Designing a nanobody against an archaeal thioredoxin

The target is a thioredoxin from the TACK group of archaea, and the binder is a nanobody of 125 residues. All structures are predictions, and every change in binding comes from a calculation on them, with nothing measured.

Target sequence: MNGMTDIIELDESSFKKFVNRKTHSLVYFWAPWCNPCKHMTPIVEKISKKYGERISIGKVDVSTNPEIASKYFIAAVPTFILFKEGTILEVLVGAVAERRLESMIKGFITEEEEEEFSI

Starting nanobody: DVQLVESGGGLVQPGGSLRLSCAASGRPVSYIPMGWFRQAPGKAREFVVAIRFADRTYDAVSLEGRFTISRDNAKNTVYLQINSLRPEDTAVYYCASLPGITSDKGTEESDYAYWGQGTLVTVSS

Computed backbone of the complex, before any changes:
């Protein structure tokens, strides 16, 4: 169970497939030198444990993946980008409250479930 | 390097329409927020309209929806459609870009890092 709900560490070899999923993918951009990330990483882990089977959650260390960060012009960390099929649906920049991140995720999970059951 | 080049300005009659273009290089308009500002003679530069990811747009309420932003990702170009032109719309119009991906709406001049040279729109009185 931990492997299914763990935040997936992304690099150039795995990033493109991850964000092009047909379901929602949340990417957490962070860095080891980022003090606000020290507060956010545990929150993201908690969210991943709770929602990881319904939304894919990954992280990108911008210090070791500068080309990914450059491609999306990441100007600050932490940054959260929600993708679906390669399209950016939502962006949160900076440390955010757990409730705000959870509300965003729940809103998109609900929308996805309604679409999946529509024929 | 980032360059923004506006075009399409000129002299128009009241009630007319005009489309301005902003050709961008050095960054994709598809997900970096872009905006239009204008500066009338003797006045501060003011926000007109912005576009963000997922085609979300924000416009200045005082402009009554007469200004519409759009983009063509293949040409890396942003457009400003100006309808029902008034003499008060006479201004230099500037295209601008935020420094990177952001959660900001992009309605404040201070949010923008890159600016074009401007294109003059004159509405006859």
């Amino acid at each position: 169970m931990n492997g299914m709900t763990d935040i997936i560490e992304l690099d150039e070899s795995s990033f493109k497939k991850f964000v092009n999923r047909k379901t929602h993918s949340l990417v957490y951009f962070w860095a080891p030198w980022c003090n606000p990330c020290k507060h956010m990483t545990p929150i993201v882990e908690k969210i991943s444990k709770k929602y990881g089977e319904r939304i894919s959650i990954g992280k990108v260390d911008v210090s070791t993946n500068p080309e990914i960060a450059s491609k999306y012009f990441i100007a600050a960390v932490p940054t959260f980008i929600l993708f679906k099929e390669g399209t950016i649906l939502e962006v949160l920049v900076g440390a955010v409250a757990e409730r705000r991140l959870e509300s965003m995720i729940k809103g998109f999970i609900t929308e996805e479930e309604e679409e999946e059951f529509s024929i | 390097d980032v360059q923004l080049v506006e075009s399409g300005g000129g002299l128009v009659q009241p009630g007319g329409s005009l489309r301005l273009s902003c050709a961008a290089s050095g960054r994709p308009v598809s997900y970096i927020p872009m905006g239009w500002f204008r500066q009338a003679p003797g006045k501060a530069r003011e926000f007109v309209v912005a576009i963000r990811f997922a085609d979300r747009t924000y416009d200045a309420v005082s402009l009554e929806g007469r200004f519409t932003i759009s983009r063509d990702n293949a040409k890396n170009t942003v457009y400003l459609q100006i309808n029902s032109l008034r003499p008060e719309d006479t201004a230099v119009y500037y295209c601008a870009s935020l420094p990177g991906i952001t959660s900001d709406k992009g309605t404040e001049e201070s949010d923008y890092a890159y600016w074009g040279q401007g294109t003059l729109v004159t509405v006859s009185s």

Residues are numbered sequentially along each chain, without an antibody numbering scheme. The site is largely hydrophobic, spanning the target's helical K71 and Y72, its loop from F73 to A75, and strand residues including I81 and I88 to V93.

In the nanobody's CDR1, R27, P28 and I32 rest on target F73, while Y31 meets Y72 and I88 and hydrogen-bonds to the K71 backbone. In CDR2, F53 covers target I88 to V91, and R56 pairs with E90 and the L89 backbone. In CDR3, I101 lies against target I74, I81 and V91 and shares a backbone hydrogen bond with F73.

Every swap is in the nanobody and is made on the incumbent, the best design so far.

Problem: What does G100->P do in CDR3?

Solution: It is predicted to bind worse. Glycine grazes target F73, and with proline no reliable pose emerges. The rigid ring may distort the backbone beside I101.

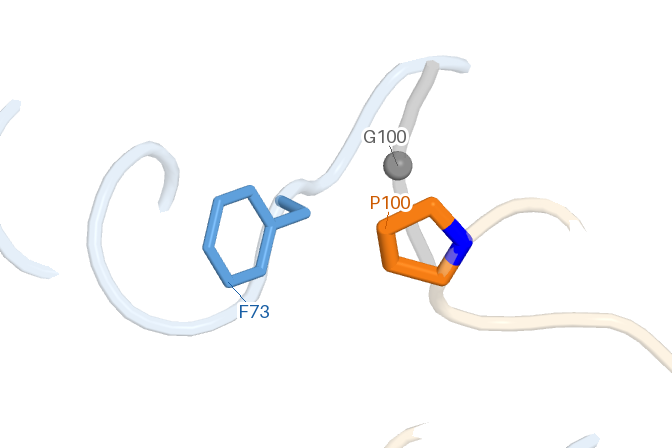
G100->P near target F73, with the old side chain gray, the new one orange and target residues blue. In every panel, a dashed line is a polar contact in that particular model; the description keeps to bonds found in a majority of the models.

Problem: How does R27->M + I101->T fare?

Solution: It ranks far lower, with no dependable pose. Methionine alters a contact with target F73, and the smaller, polar threonine probably suits the hydrophobic I74, I81 and V91 poorly. Neither swap can be blamed alone.

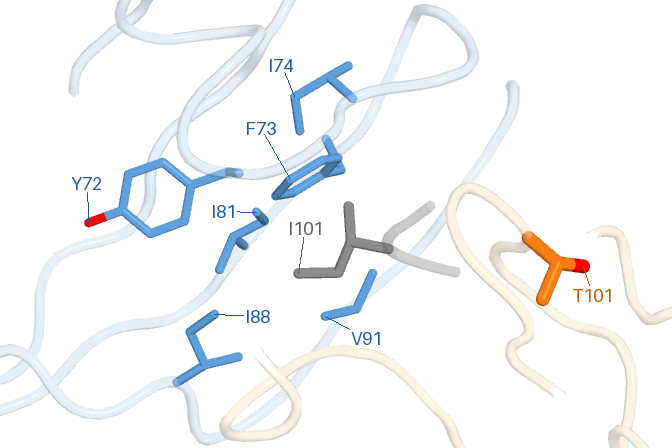
I101->T laid onto the incumbent's pose, among target F73, I74, I81 and V91.

Problem: What follows from S103->F in CDR3?

Solution: The calculation disfavors it. Serine only brushes target V91, L92 and V93, and with phenylalanine the binder's placement becomes uncertain. There may be too little room for a ring.

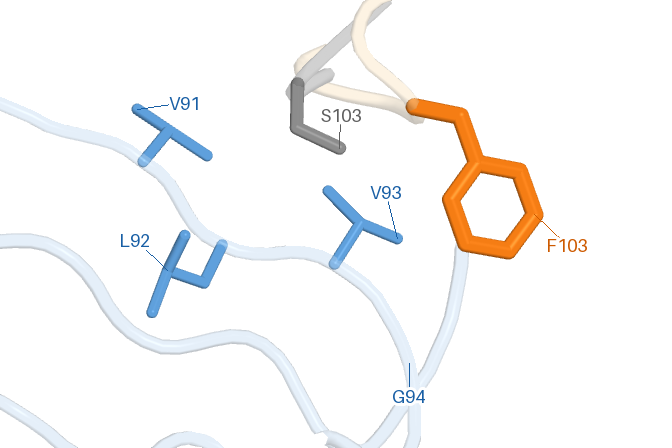
S103->F beside target V91, L92 and V93.

Problem: Where does F53->R + I101->W rank?

Solution: It is far inferior by the score, and no trustworthy complex is found. Arginine brings charge to the mostly nonpolar target stretch from I88 to V91, while tryptophan may overfill the space by I74 and I81. Either could be responsible.

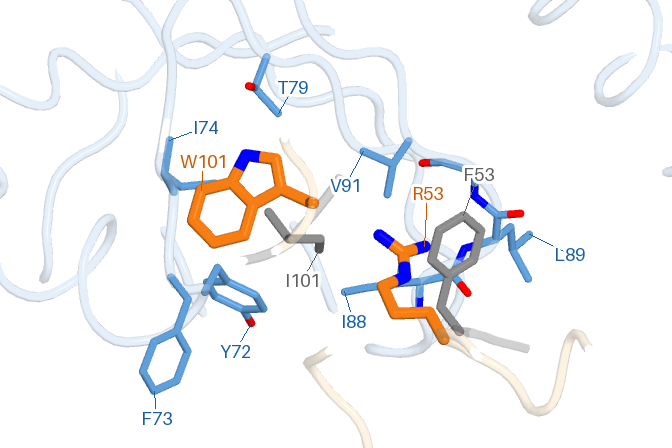
F53->R + I101->W laid onto the incumbent's pose, near target F73, I74 and I88 to V91.

Problem: And R27->V + F53->R?

Solution: This design is predicted to bind far worse and lacks a convincing pose. Valine may not reach target F73 as arginine does. Arginine at 53 is again suspect, despite the target's acidic E90 nearby, but it is not tested alone.

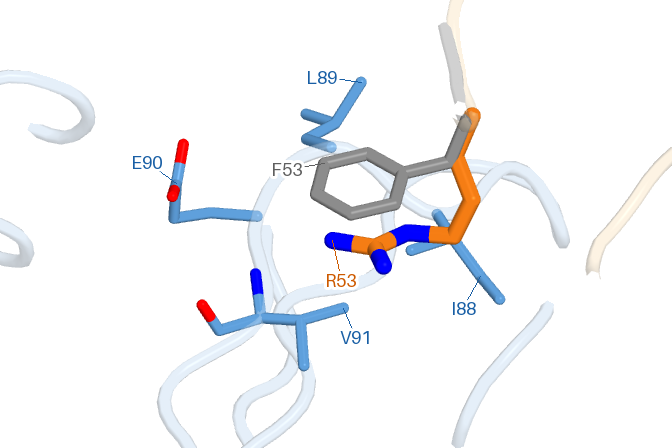
F53->R laid onto the incumbent's pose, against target I88 to V91.

Problem: What is the effect of L98->V in CDR3?

Solution: It ranks higher and becomes the incumbent. Neither residue touches the target consistently, so contacts do not explain the gain. The branched valine might help shape the loop.

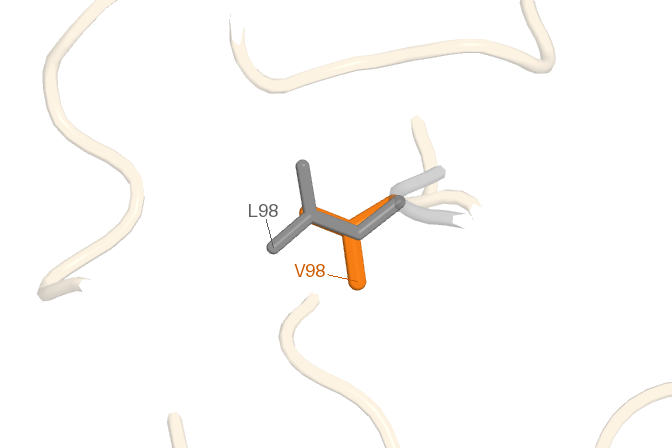
L98->V, with no target residue close enough to draw.

Problem: How does Y58->E + V98->L compare?

Solution: It ranks about level, so the incumbent keeps Y58 and V98. Neither position has a lasting target contact, before or after. Glutamate in CDR2 might offset the return to leucine, but that is conjecture.

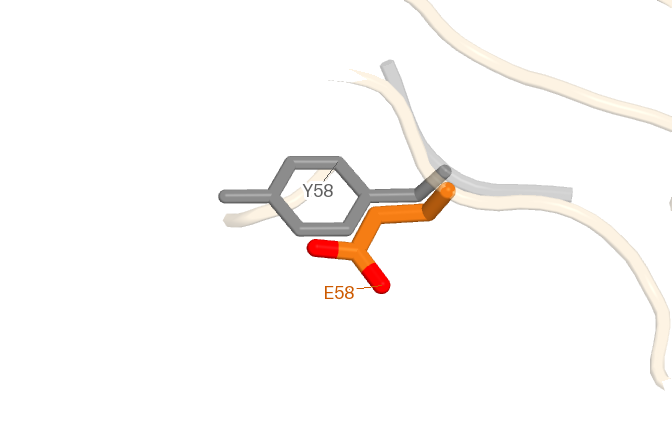
Y58->E, with no target residue within drawing range.

Problem: What happens with F53->L + G100->E?

Solution: The calculation strongly disfavors it and cannot place the binder reliably. Leucine gives up the flat ring lying on target I88 to V91, and glutamate puts a charge near F73. Their effects cannot be separated.

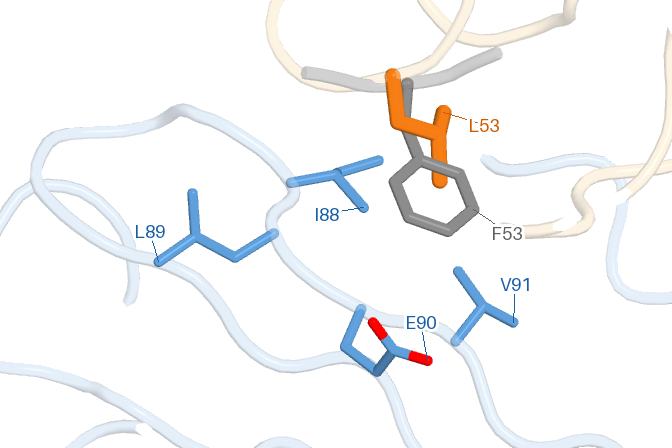
F53->L against target I88 to V91.

Problem: What comes of I32->Y + S103->L?

Solution: It ranks far lower, and the pose is unresolved. Both side chains grow, one at target F73 and the other beside V91 to V93, so crowding at either place is plausible.

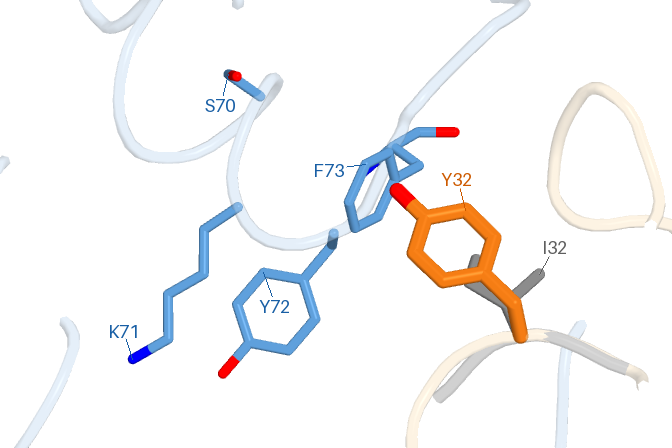
I32->Y laid onto the incumbent's pose, near target S70 to F73.

Problem: How is F53->W + S103->T judged?

Solution: By the score it is far inferior, with no credible pose. Tryptophan stays aromatic but may be too broad for target I88 to V91. Threonine adds only a methyl group near L92, yet it cannot be cleared.

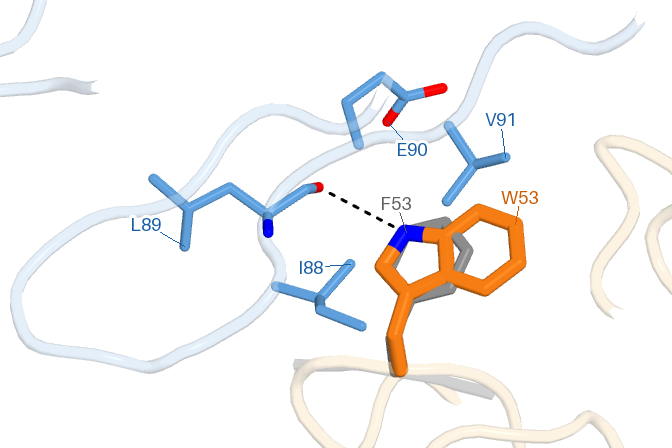
F53->W over target I88 to V91.

Problem: What does Y31->D do in CDR1?

Solution: It is predicted to bind worse. The incumbent's tyrosine lies against target Y72 and I88, whereas aspartate keeps only I88. A short, charged side chain is probably poor cover for these nonpolar surfaces.

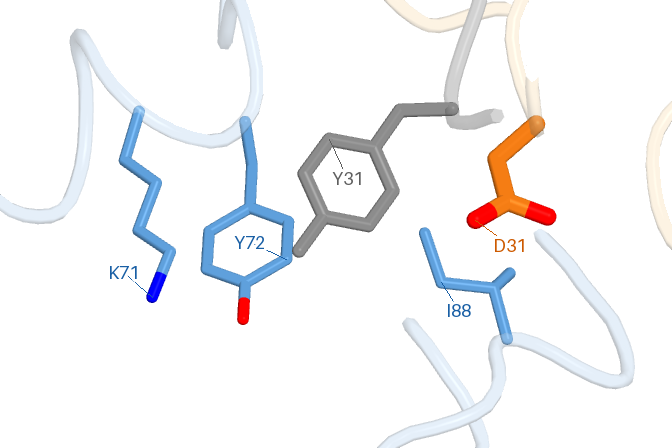
Y31->D near target K71, Y72 and I88.

Problem: And G100->D?

Solution: It ranks far lower. Glycine's light touch on target F73 gives way to an uncertain pose. As this swap stands alone, the position seems to dislike a negative charge, probably because nonpolar F73 and A75 cannot compensate for lost contact with water.

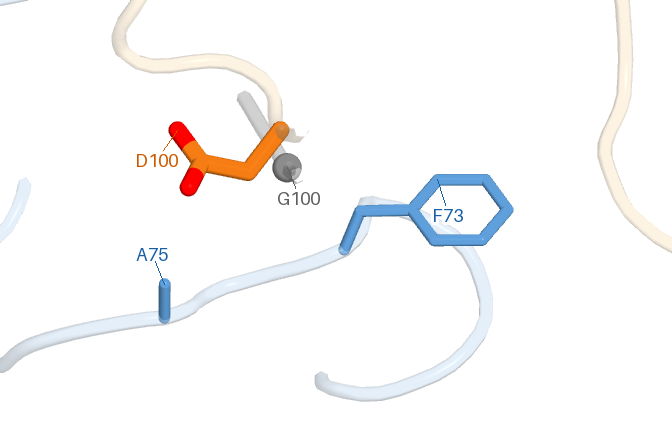
G100->D beside target F73 and A75.

Problem: Where does P28->G + G100->N land?

Solution: The calculation finds it about equal, and the incumbent stays. Glycine at 28 loses most of proline's contact with target F73, while asparagine settles against F73 and A75. Binder Y31 and I101 also gain packing against F73, so gains and losses may cancel. Asparagine resembles aspartate in size, which suggests that charge is aspartate's problem.

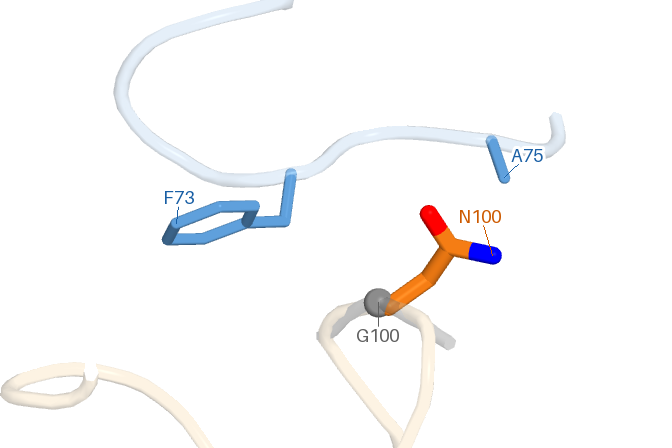
G100->N next to target F73 and A75.

Problem: What is the result of Y31->H + F53->G?

Solution: It is predicted to bind far worse, and no firm pose is obtained. Histidine offers target Y72 and I88 a smaller, more polar ring, and glycine removes the side chain covering I88 to V91. Lost hydrophobic contact is a likely cause.

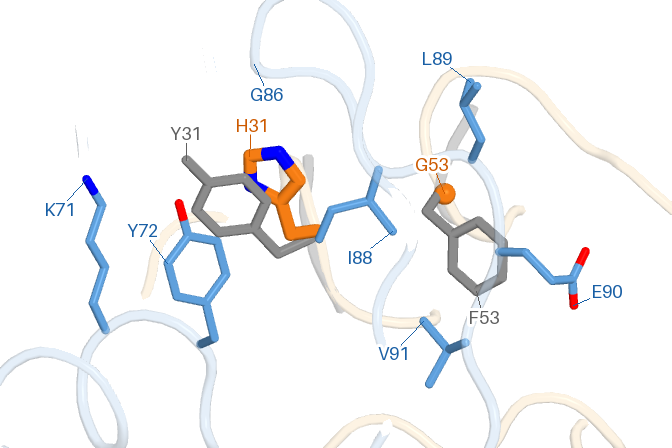
Y31->H + F53->G laid onto the incumbent's pose, near target Y72 and I88 to V91.

Problem: How does Y31->I + F53->Y fare?

Solution: It is far superior by the score and becomes the incumbent. Isoleucine keeps the contacts with target Y72 and I88, so position 31 needs no ring. Tyrosine at 53 holds I88 and V91 but releases L89 and E90. Meanwhile binder R52 gains a salt bridge with E90, A54 meets L89, and S103 rests on L92. The gain may come from this resettling along the strand, and neither swap can be credited alone.

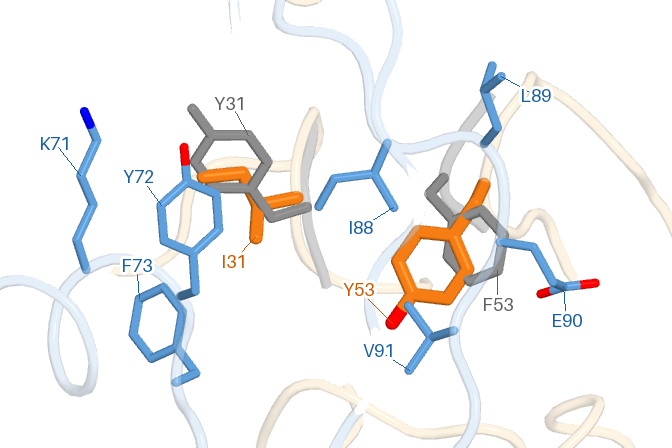
Y31->I + F53->Y among target Y72, F73 and I88 to V91.

Problem: What does P99->A + G100->V bring?

Solution: The calculation favors it, making it the incumbent. Proline at 99 has no steady contact, while alanine just reaches target F73. Valine trades glycine's slight contact with F73 for packing against A75. A compact nonpolar group plausibly suits this spot, though removing proline may also help the loop.

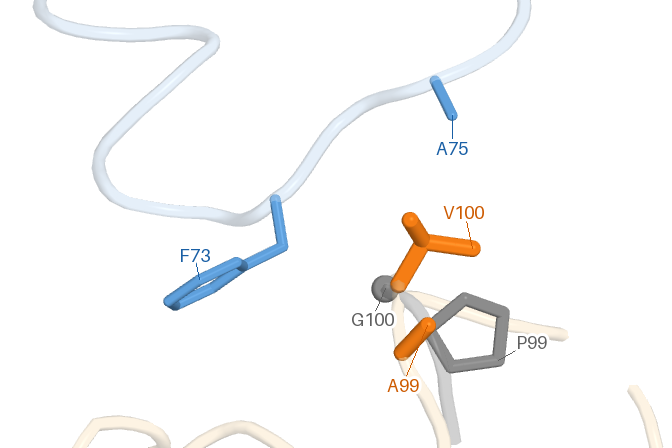
P99->A + G100->V near target F73 and A75.

This last incumbent is the best design overall, carrying Y31->I + F53->Y + L98->V + P99->A + G100->V. It is predicted to bind far better than the start, and its interface is modelled with confidence.

Final nanobody: DVQLVESGGGLVQPGGSLRLSCAASGRPVSIIPMGWFRQAPGKAREFVVAIRYADRTYDAVSLEGRFTISRDNAKNTVYLQINSLRPEDTAVYYCASVAVITSDKGTEESDYAYWGQGTLVTVSS

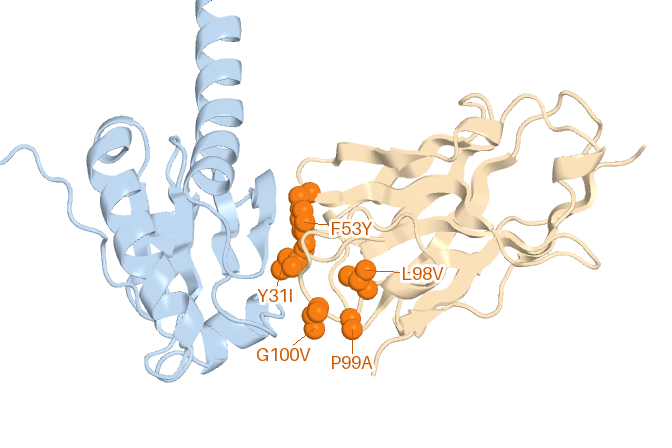
The whole final complex, with the target pale blue, the binder pale orange and side chains that differ from the start as orange spheres.

The predictions favor a close hydrophobic fit around the target's loop and strand. Binder R27, P28 and I32 surround target F73, while I101 covers F73, I74, I81 and V91 and keeps its backbone hydrogen bond. These four positions are varied only in pairs of swaps, so their individual needs remain uncertain. The favored design puts nonpolar isoleucine at 31 against target Y72 and I88, a tyrosine ring at 53 over I88 and V91, and compact, uncharged valine at 100 against A75. Valine is also preferred at 98, away from the interface.

Charge fits where it has a partner, with binder R52 and R56 both pairing with target E90. Hydrogen bonds from A54 and R56 to the target backbone at I88 and L89 complete the hold on the strand. The predictions argue against aspartate at 31 or 100, proline at 100 and phenylalanine at 103. Less certainly, since the swaps come in pairs, they discourage replacing I101, enlarging I32, or using anything but phenylalanine or tyrosine at 53.